# A nanobody against an Actinomycetes HIT domain-containing protein

The target, a HIT domain-containing protein: MCTADRPDESDAGLRVFAGDFTDAYLARRALVRGYVVVVWRGRHVVEPHHLTADEAVEYNTDVLHVGRGVKGHFRPLKINYQTLGNRMPHLHTHVTPRYRDDPAPGAPLPDGPNRPVPERQWRADAQALRLRLGFKNS

The starting nanobody: EVQLVESGGGLVQPGRSLTLSCAASGFTFGIYSMGWYRQAPGKQRELVAAIHRGNTYYADSVKGRFTISRDNAKNSIYLQMNSLRPEDTALYYCAAYSFVTEDLYWGQGTQVTVSS

In silico complex, binder last:
């Protein structure tokens, strides 16, 4: 499989995990440090309930694996998991750490405006997540 | 700066074919979902086809007639439109969406007119 379709780095994110049917990216711009998105890579799926049982197990296992890594590295108060898709009908799940002083304590994070994470921090966090998640840069 | 430039539109007779092209620049192609939307006069813009890492989506109205494809080397996507119908008449837009940042970019559009 050619990595040109699944780059480890882009202007929007750094890939920190790749499962059999998923890629996970640490966002370049976000409301909170450690904002990760898990994107389904298999056949085209819009709704999570369109997954077969085996696919659903694989997808959710990867989402939870990423969540454990985010929890371990960023040590937030909580992780939020949001599977939406209102703008683009392709399955993905936002895995977002929540902090005492984040933009919406006690409530879901709002839509933007997203801000760039300082580049050195973004790269350091991605490297740490790759190690925790067992992702090796091929 | 992200730029999307569509080409290949035109006037064609029903039953004929056209290929639309969209050249993208200013971003790394791979983690964006790319797609074609269309807007007919007086109607809302609708998603026609999308592609993300080889996975494709098609609106029901175009399944079996339209094919989206991607050339990573040229940083381009294409829409092959076969068996065109008058109902396909619209301004066709190339779009790029990042699931990660939720950025959404549009081209200027290329007109497709299907008429006798």
């Amino acid at each position: 499989m050619c990595t040109a379709d699944r780059p480890d780095e882009s202007d929007a994110g750094l890939r920190v995990f790749a499962g059999d049917f998923t890629d996970a990216y640490l966002a370049r711009r976000a409301l909170v440090r450690g904002y990760v998105v898990v994107v389904w890579r298999g056949r085209h799926v819009v709704e999570p309930h369109h997954l077969t049982a085996d696919e659903a197990v694989e997808y959710n296992t990867d989402v939870l694996h990423v969540g454990r890594g985010v929890k371990g590295h960023f040590r937030p108060l909580k992780i939020n998991y949001q599977t939406l898709g209102n703008r683009m009908p392709h399955l993905h799940t936002h895995v977002t750490p929540r902090y005492r002083d984040d933009p919406a304590p006690g409530a879901p994070l709002p839509d933007g405006p997203n801000r760039p994470v300082p580049e050195r921090q973004w790269r350091a966090d991605a490297q740490a997540l790759r190690l925790r998640l067992g992702f090796k840069n091929s | 700066e992200v730029q999307l430039v569509e080409s290949g539109g035109g006037l064609v007779q029903p039953g004929r074919s056209l290929t639309l092209s969209c050249a993208a620049s200013g971003f790394t192609f791979g983690i964006y979902s790319m797609g074609w939307y269309r807007q007919a006069p007086g109607k809302q813009r609708e998603l026609v086809a999308a592609i993300h890492r080889g996975n494709t989506y098609y609106a029901d109205s175009v399944k079996g007639r339209f094919t989206i494809s991607r050339d990573n080397a040229k940083n381009s996507i294409y829409l092959q439109m076969n068996s065109l119908r008058p109902e396909d008449t619209a301004l066709y837009y190339c779009a790029a969406y990042s699931f990660v940042t939720e950025d959404l970019y549009w081209g200027q559009g290329t007109q497709v007119t299907v008429s006798s």

The site spans the target's N-terminal segment, strand residues including Tyr25, Val39 and His92, and loops bearing Arg29, His44 and Arg87 to His90. Numbering is sequential along each chain and follows no antibody scheme.

Structures and outcomes are computed, not measured, with each change judged by how a prediction model rates the interface. Each variant is made from, and compared with, the parent sequence, meaning the best design so far.

## Variant 1

Problem: What happens with isoleucine in place of Thr28 and leucine in place of Ile31, both in the binder's CDR1?

Solution: Predicted binding is reduced. Thr28 originally rests against target Pro7 and Ser10, and Ile31 against Ser10, Ala12 and Tyr25. The variant cannot be placed reliably, and neither replacement can be singled out.

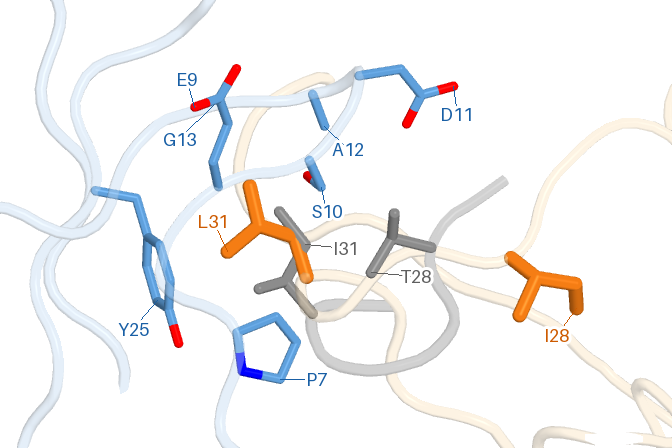
Isoleucine in place of Thr28 and leucine in place of Ile31 (old side chains gray, new orange), with target residues including Pro7, Ser10 and Tyr25 in blue. Throughout, dashed lines are the polar contacts of just the one model drawn; a bond that most other predictions lack is treated as absent in the text.

## Variant 2

Problem: How does histidine fare in place of CDR1's Gly30?

Solution: Predicted binding is essentially unchanged, so glycine stays. Where glycine only grazes the target, histidine hydrogen-bonds to its Ala4 backbone and touches Asp5. Binder Thr28 also gains hydrogen bonds, but Ile31 loses target Ala12 and Tyr25, so gains and losses may cancel.

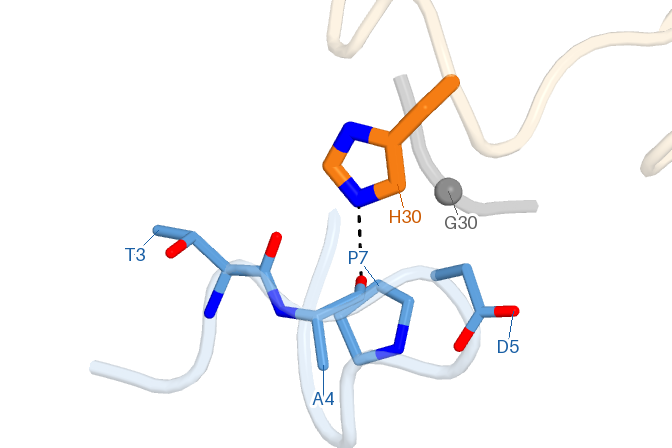
Histidine in place of Gly30, near target Ala4 and Asp5.

## Variant 3

Problem: What follows from isoleucine in place of Asp103, in CDR3?

Solution: The variant scores below the parent sequence. Asp103 forms a salt bridge with target Arg29, which a hydrocarbon side chain cannot do. That loss is a plausible cause, although the new pose is uncertain.

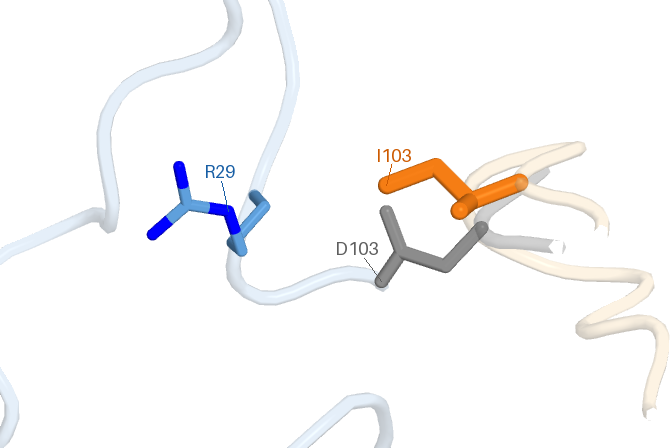
Isoleucine in place of Asp103, beside target Arg29.

## Variant 4

Problem: What about arginine in place of CDR1's Ser33, with histidine in place of CDR3's Glu102?

Solution: The pair reduces predicted binding. Ser33 touches target Met88, while Glu102 hydrogen-bonds through its backbone to target Arg87 and lies near the similarly charged Asp111. Arginine may crowd Met88, but no dependable pose emerges to check this.

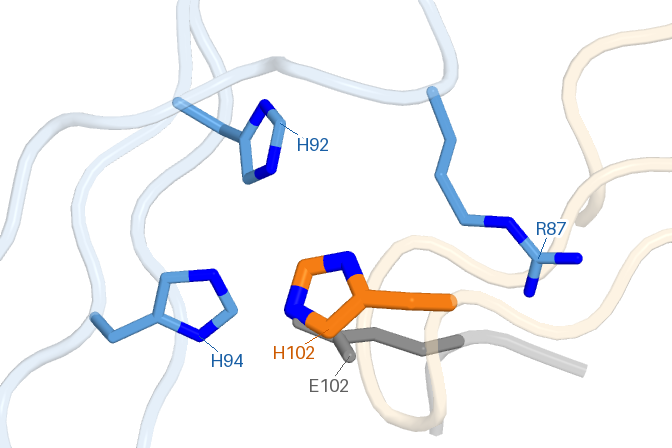
Histidine in place of Glu102, overlaid on the earlier pose near target Arg87, His92 and His94.

## Variant 5

Problem: Where does methionine in place of Phe99, in CDR3, leave the design?

Solution: Predicted binding is improved, and Met99 is carried forward. Both side chains nestle against target Val39, Met88, His90 and His92, but flexible methionine may fit this patch better than a rigid ring. Among the shifts elsewhere, binder Ala50 reaches target Met88, while binder Asn72 loses its hydrogen bond to Asp5.

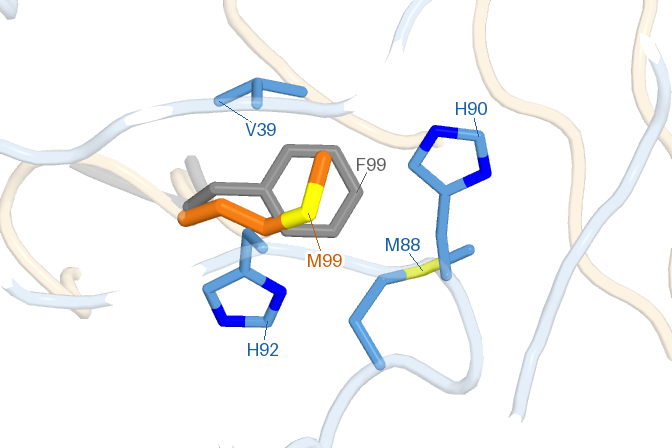
Methionine in place of Phe99, among target Val39, Met88, His90 and His92.

## Variant 6

Problem: What does isoleucine do in place of CDR1's Phe27?

Solution: It scores about level with the parent sequence and is not kept. Either residue only brushes target Asp11, which may explain the indifference.

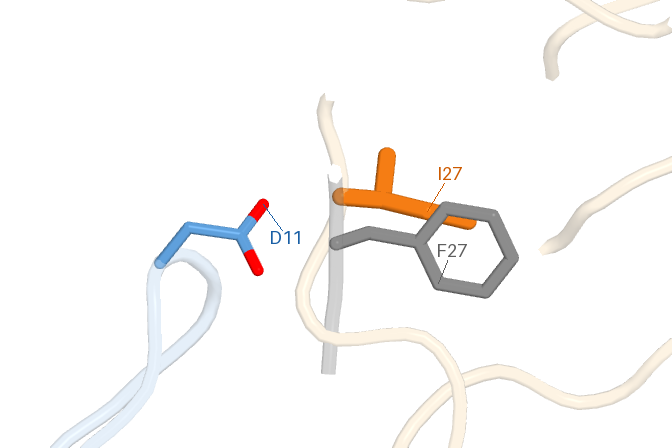
Isoleucine in place of Phe27, near target Asp11.

## Variant 7

Problem: What comes of methionine in place of CDR1's Ile31 and tryptophan in place of CDR3's Thr101?

Solution: Predicted binding is greatly reduced, and no trustworthy pose remains. In the parent sequence, Ile31 meets target Ser10, Ala12 and Tyr25. Thr101 lies against target Ala12 and Arg29, its backbone hydrogen-bonded to Asn114. Tryptophan may be too bulky there, though methionine could contribute.

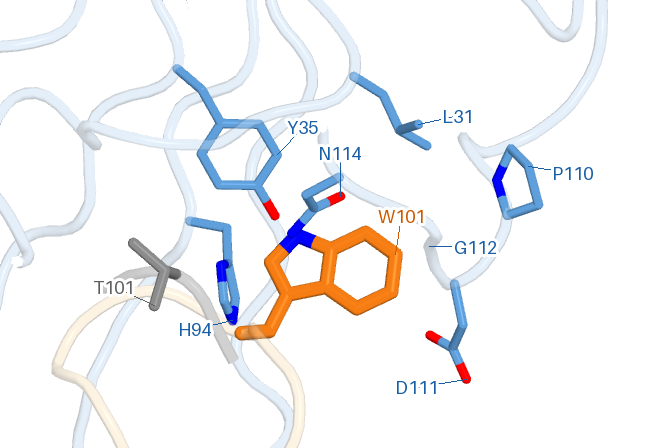
Tryptophan in place of Thr101, overlaid on the earlier pose near target Tyr35, His94 and Asn114.

## Variant 8

Problem: How does the design respond to isoleucine in place of Gly26 and phenylalanine in place of Tyr32, both in CDR1?

Solution: It scores far below the parent sequence, with its placement unresolved. Phenylalanine lacks the hydroxyl that lets Tyr32 hydrogen-bond to target Asp11. Gly26 makes no consistent target contact, but replacing it could distort the loop, so either change may be responsible.

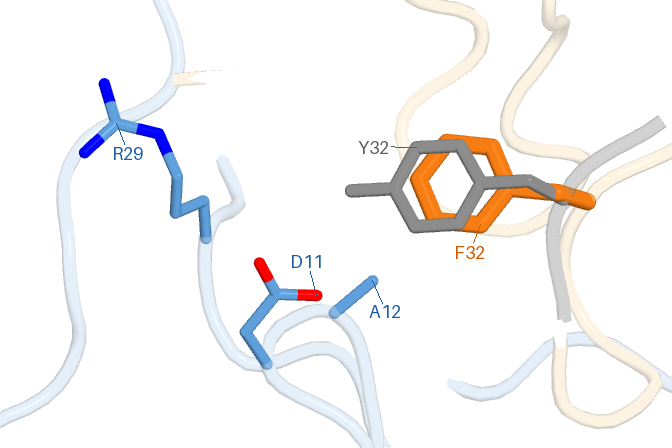
Phenylalanine in place of Tyr32, near target Asp11, Ala12 and Arg29.

## Variant 9

Problem: Within CDR3, what is the effect of glutamine in place of Tyr97 and tyrosine in place of Thr101?

Solution: Predicted binding falls sharply. The variant removes a ring that leans on target Arg87 and Met88, and adds one where compact threonine meets target Ala12 and Arg29. Lost packing or crowding could explain it, but the new contacts cannot be established.

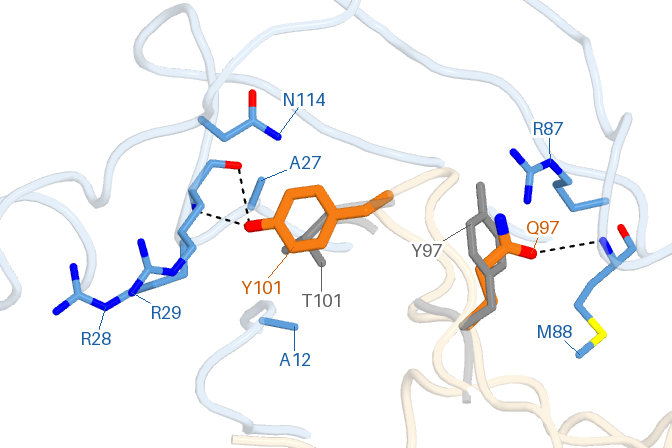
Glutamine in place of Tyr97 and tyrosine in place of Thr101, with target Ala12, Arg29, Arg87 and Met88.

## Variant 10

Problem: What should we expect from leucine in place of CDR3's Glu102?

Solution: The variant scores far below the parent sequence and has no reliable pose. Glu102 now rests on target His94, still near Asp111. Leucine removes the potential charge repulsion, yet that is not enough, suggesting that this position needs a polar tip.

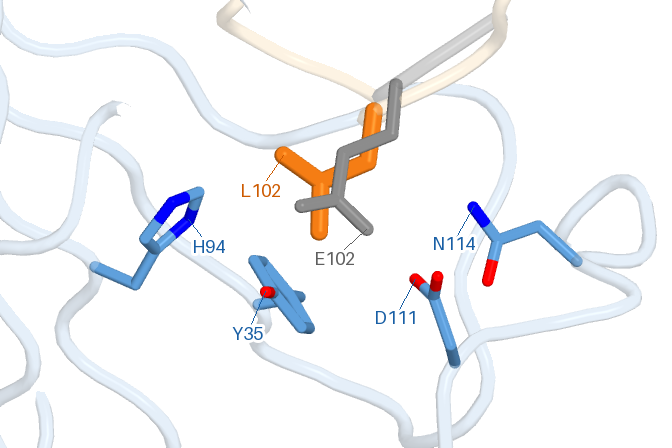
Leucine in place of Glu102, near target Tyr35, His94 and Asp111.

## Variant 11

Problem: How do tyrosine in place of CDR2's Asn55 and arginine in place of CDR3's Val100 fare together?

Solution: They strongly reduce predicted binding. Asn55 hydrogen-bonds to the target backbone at Gly42 and His44, and Val100 sits against target Ala12, Tyr25 and Ala27. Either larger side chain might fail to fit, though the modelled arrangement is too uncertain to tell.

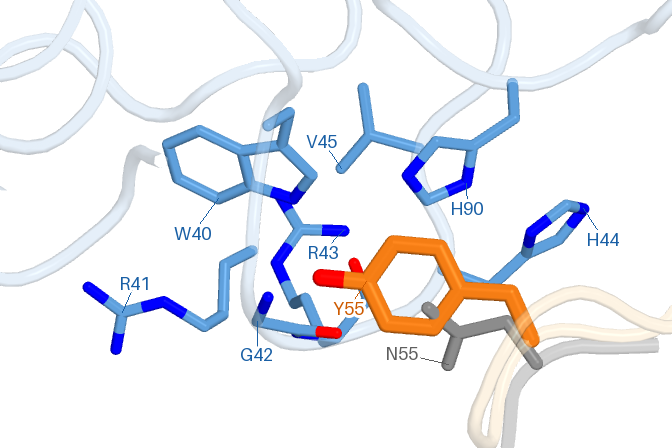
Tyrosine in place of Asn55, overlaid on the earlier pose near target Gly42, Arg43 and His44.

## Variant 12

Problem: What happens with aspartate in place of CDR1's Ser33 and glutamine in place of CDR3's Glu102?

Solution: Predicted binding is improved, and both join the parent sequence. Asp33 touches target Met88, as serine does. Gln102 keeps target His94, adds a hydrogen bond to Tyr35 and brings no charge near Asp111. Neutral polarity plausibly helps, but neither replacement is tested alone. Binder Tyr32 loses its hydrogen bond to target Asp11, so that bond appears dispensable here.

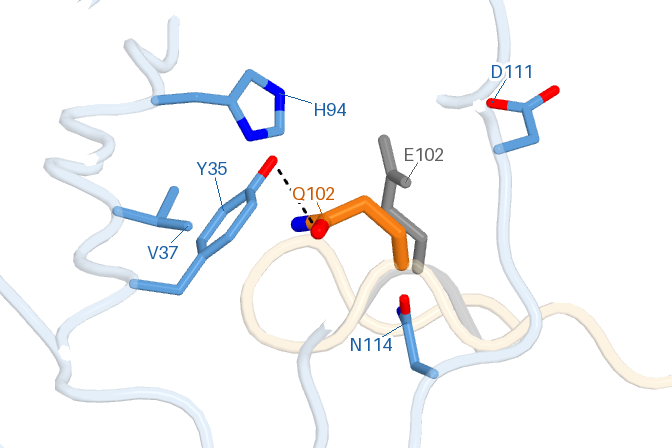
Glutamine in place of Glu102, near target Tyr35, His94 and Asp111.

## Variant 13

Problem: What about leucine in place of Ile51, in CDR2?

Solution: Predicted binding stays about the same, and Ile51 remains. Both isomers merely skim target Met88, so their different branching probably matters little.

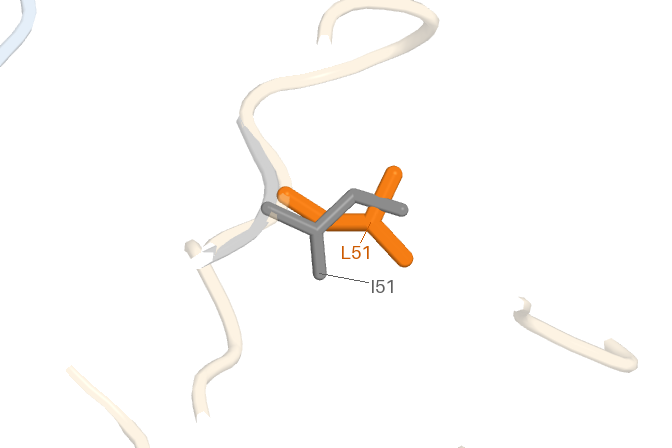
Leucine in place of Ile51, with no target residue close enough to draw.

## Variant 14

Problem: What results from tyrosine in place of CDR2's Arg53 and methionine in place of CDR3's Ser98?

Solution: The variant scores above the parent sequence and succeeds it. Arg53 forms a salt bridge with target Asp5 but sits near the positive Arg6. Tyrosine instead lies against target Met1 and Arg6, and binder His52 gains a hydrogen bond to Arg6. Met98 settles against target Ala12, which serine scarcely reaches. This comparison alone cannot divide the credit.

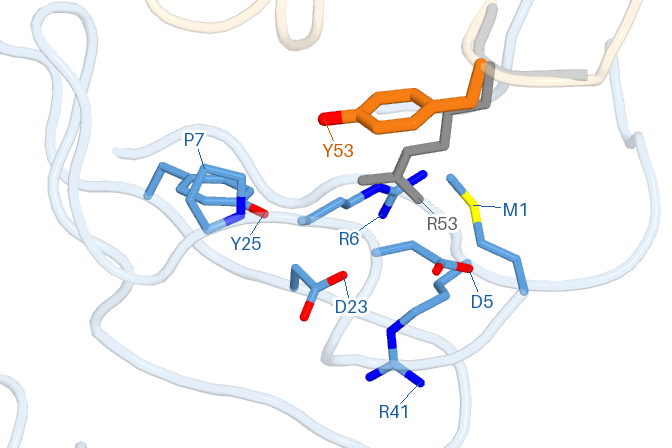
Tyrosine in place of Arg53, near target Met1, Asp5 and Arg6.

## Variant 15

Problem: How does tyrosine fare in place of CDR2's His52?

Solution: Predicted binding is greatly reduced. Histidine hydrogen-bonds to target Arg6 and touches Met88 and His90. Tyrosine keeps His90 and bonds to His44, but gives up Arg6 and Met88. Binder Ala50 and Met99 also lose target Met88, suggesting that the larger ring disrupts packing around it.

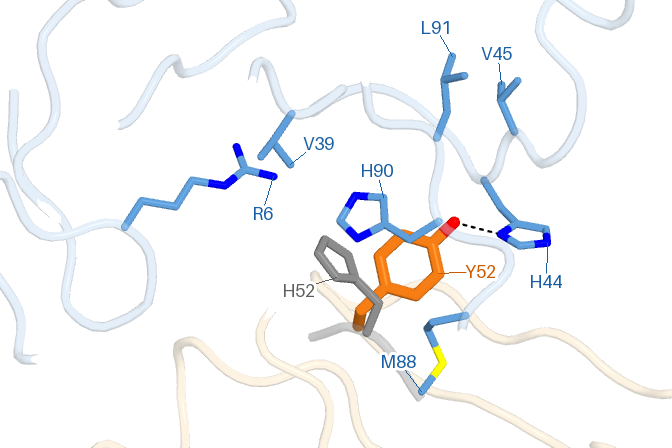
Tyrosine in place of His52, near target Arg6, His44, Met88 and His90.

## Variant 16

Problem: What happens with arginine back in place of CDR2's Tyr53?

Solution: Predicted binding is roughly unchanged, so Tyr53 stays. Arginine trades target Met1 for contact with Asp5 and a hydrogen bond to Tyr25, while binder His52 loses its bond to target Arg6. Since this reversal makes little difference, Met98 probably supplies most of the gain in variant 14.

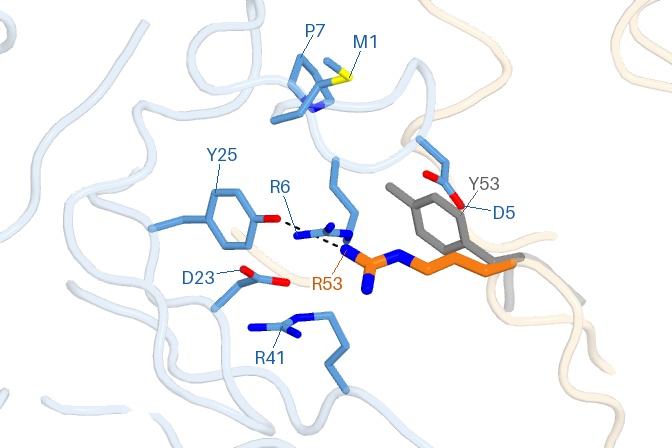
Arginine in place of Tyr53, near target Asp5, Arg6 and Tyr25.

## What this target wants

The best design overall is variant 14: EVQLVESGGGLVQPGRSLTLSCAASGFTFGIYDMGWYRQAPGKQRELVAAIHYGNTYYADSVKGRFTISRDNAKNSIYLQMNSLRPEDTALYYCAAYMMVTQDLYWGQGTQVTVSS

It carries Asp33, Tyr53, Met98, Met99 and Gln102 and scores far above the start, with moderate confidence in its predicted interface.

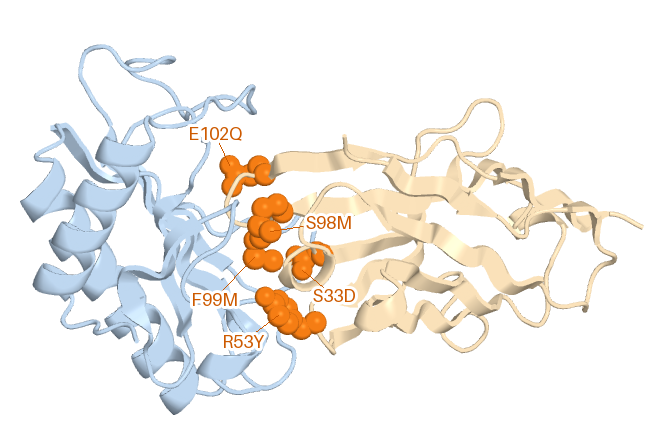
The whole final complex, with the target pale blue, the binder pale orange and side chains that differ from the start as orange spheres.

The predictions favor close packing around target Met88 and His90, supplied by binder His52, Tyr57, Tyr97 and Met99. They prefer flexible methionine to phenylalanine at binder position 99, and histidine to tyrosine at 52. They also appear to favor a side chain at 98 long enough to reach target Ala12, and an acid at 103 facing target Arg29. A neutral amide at 102, bonding to target Tyr35, does well when paired with aspartate at 33. Binder positions 27, 30, 51 and 53 tolerate the alternatives tried.

The predictions argue against leucine at 102, isoleucine at 103 and tyrosine at 52. Bulky replacements at 33, 55, 100 and 101 also look risky, although that evidence comes only from paired changes.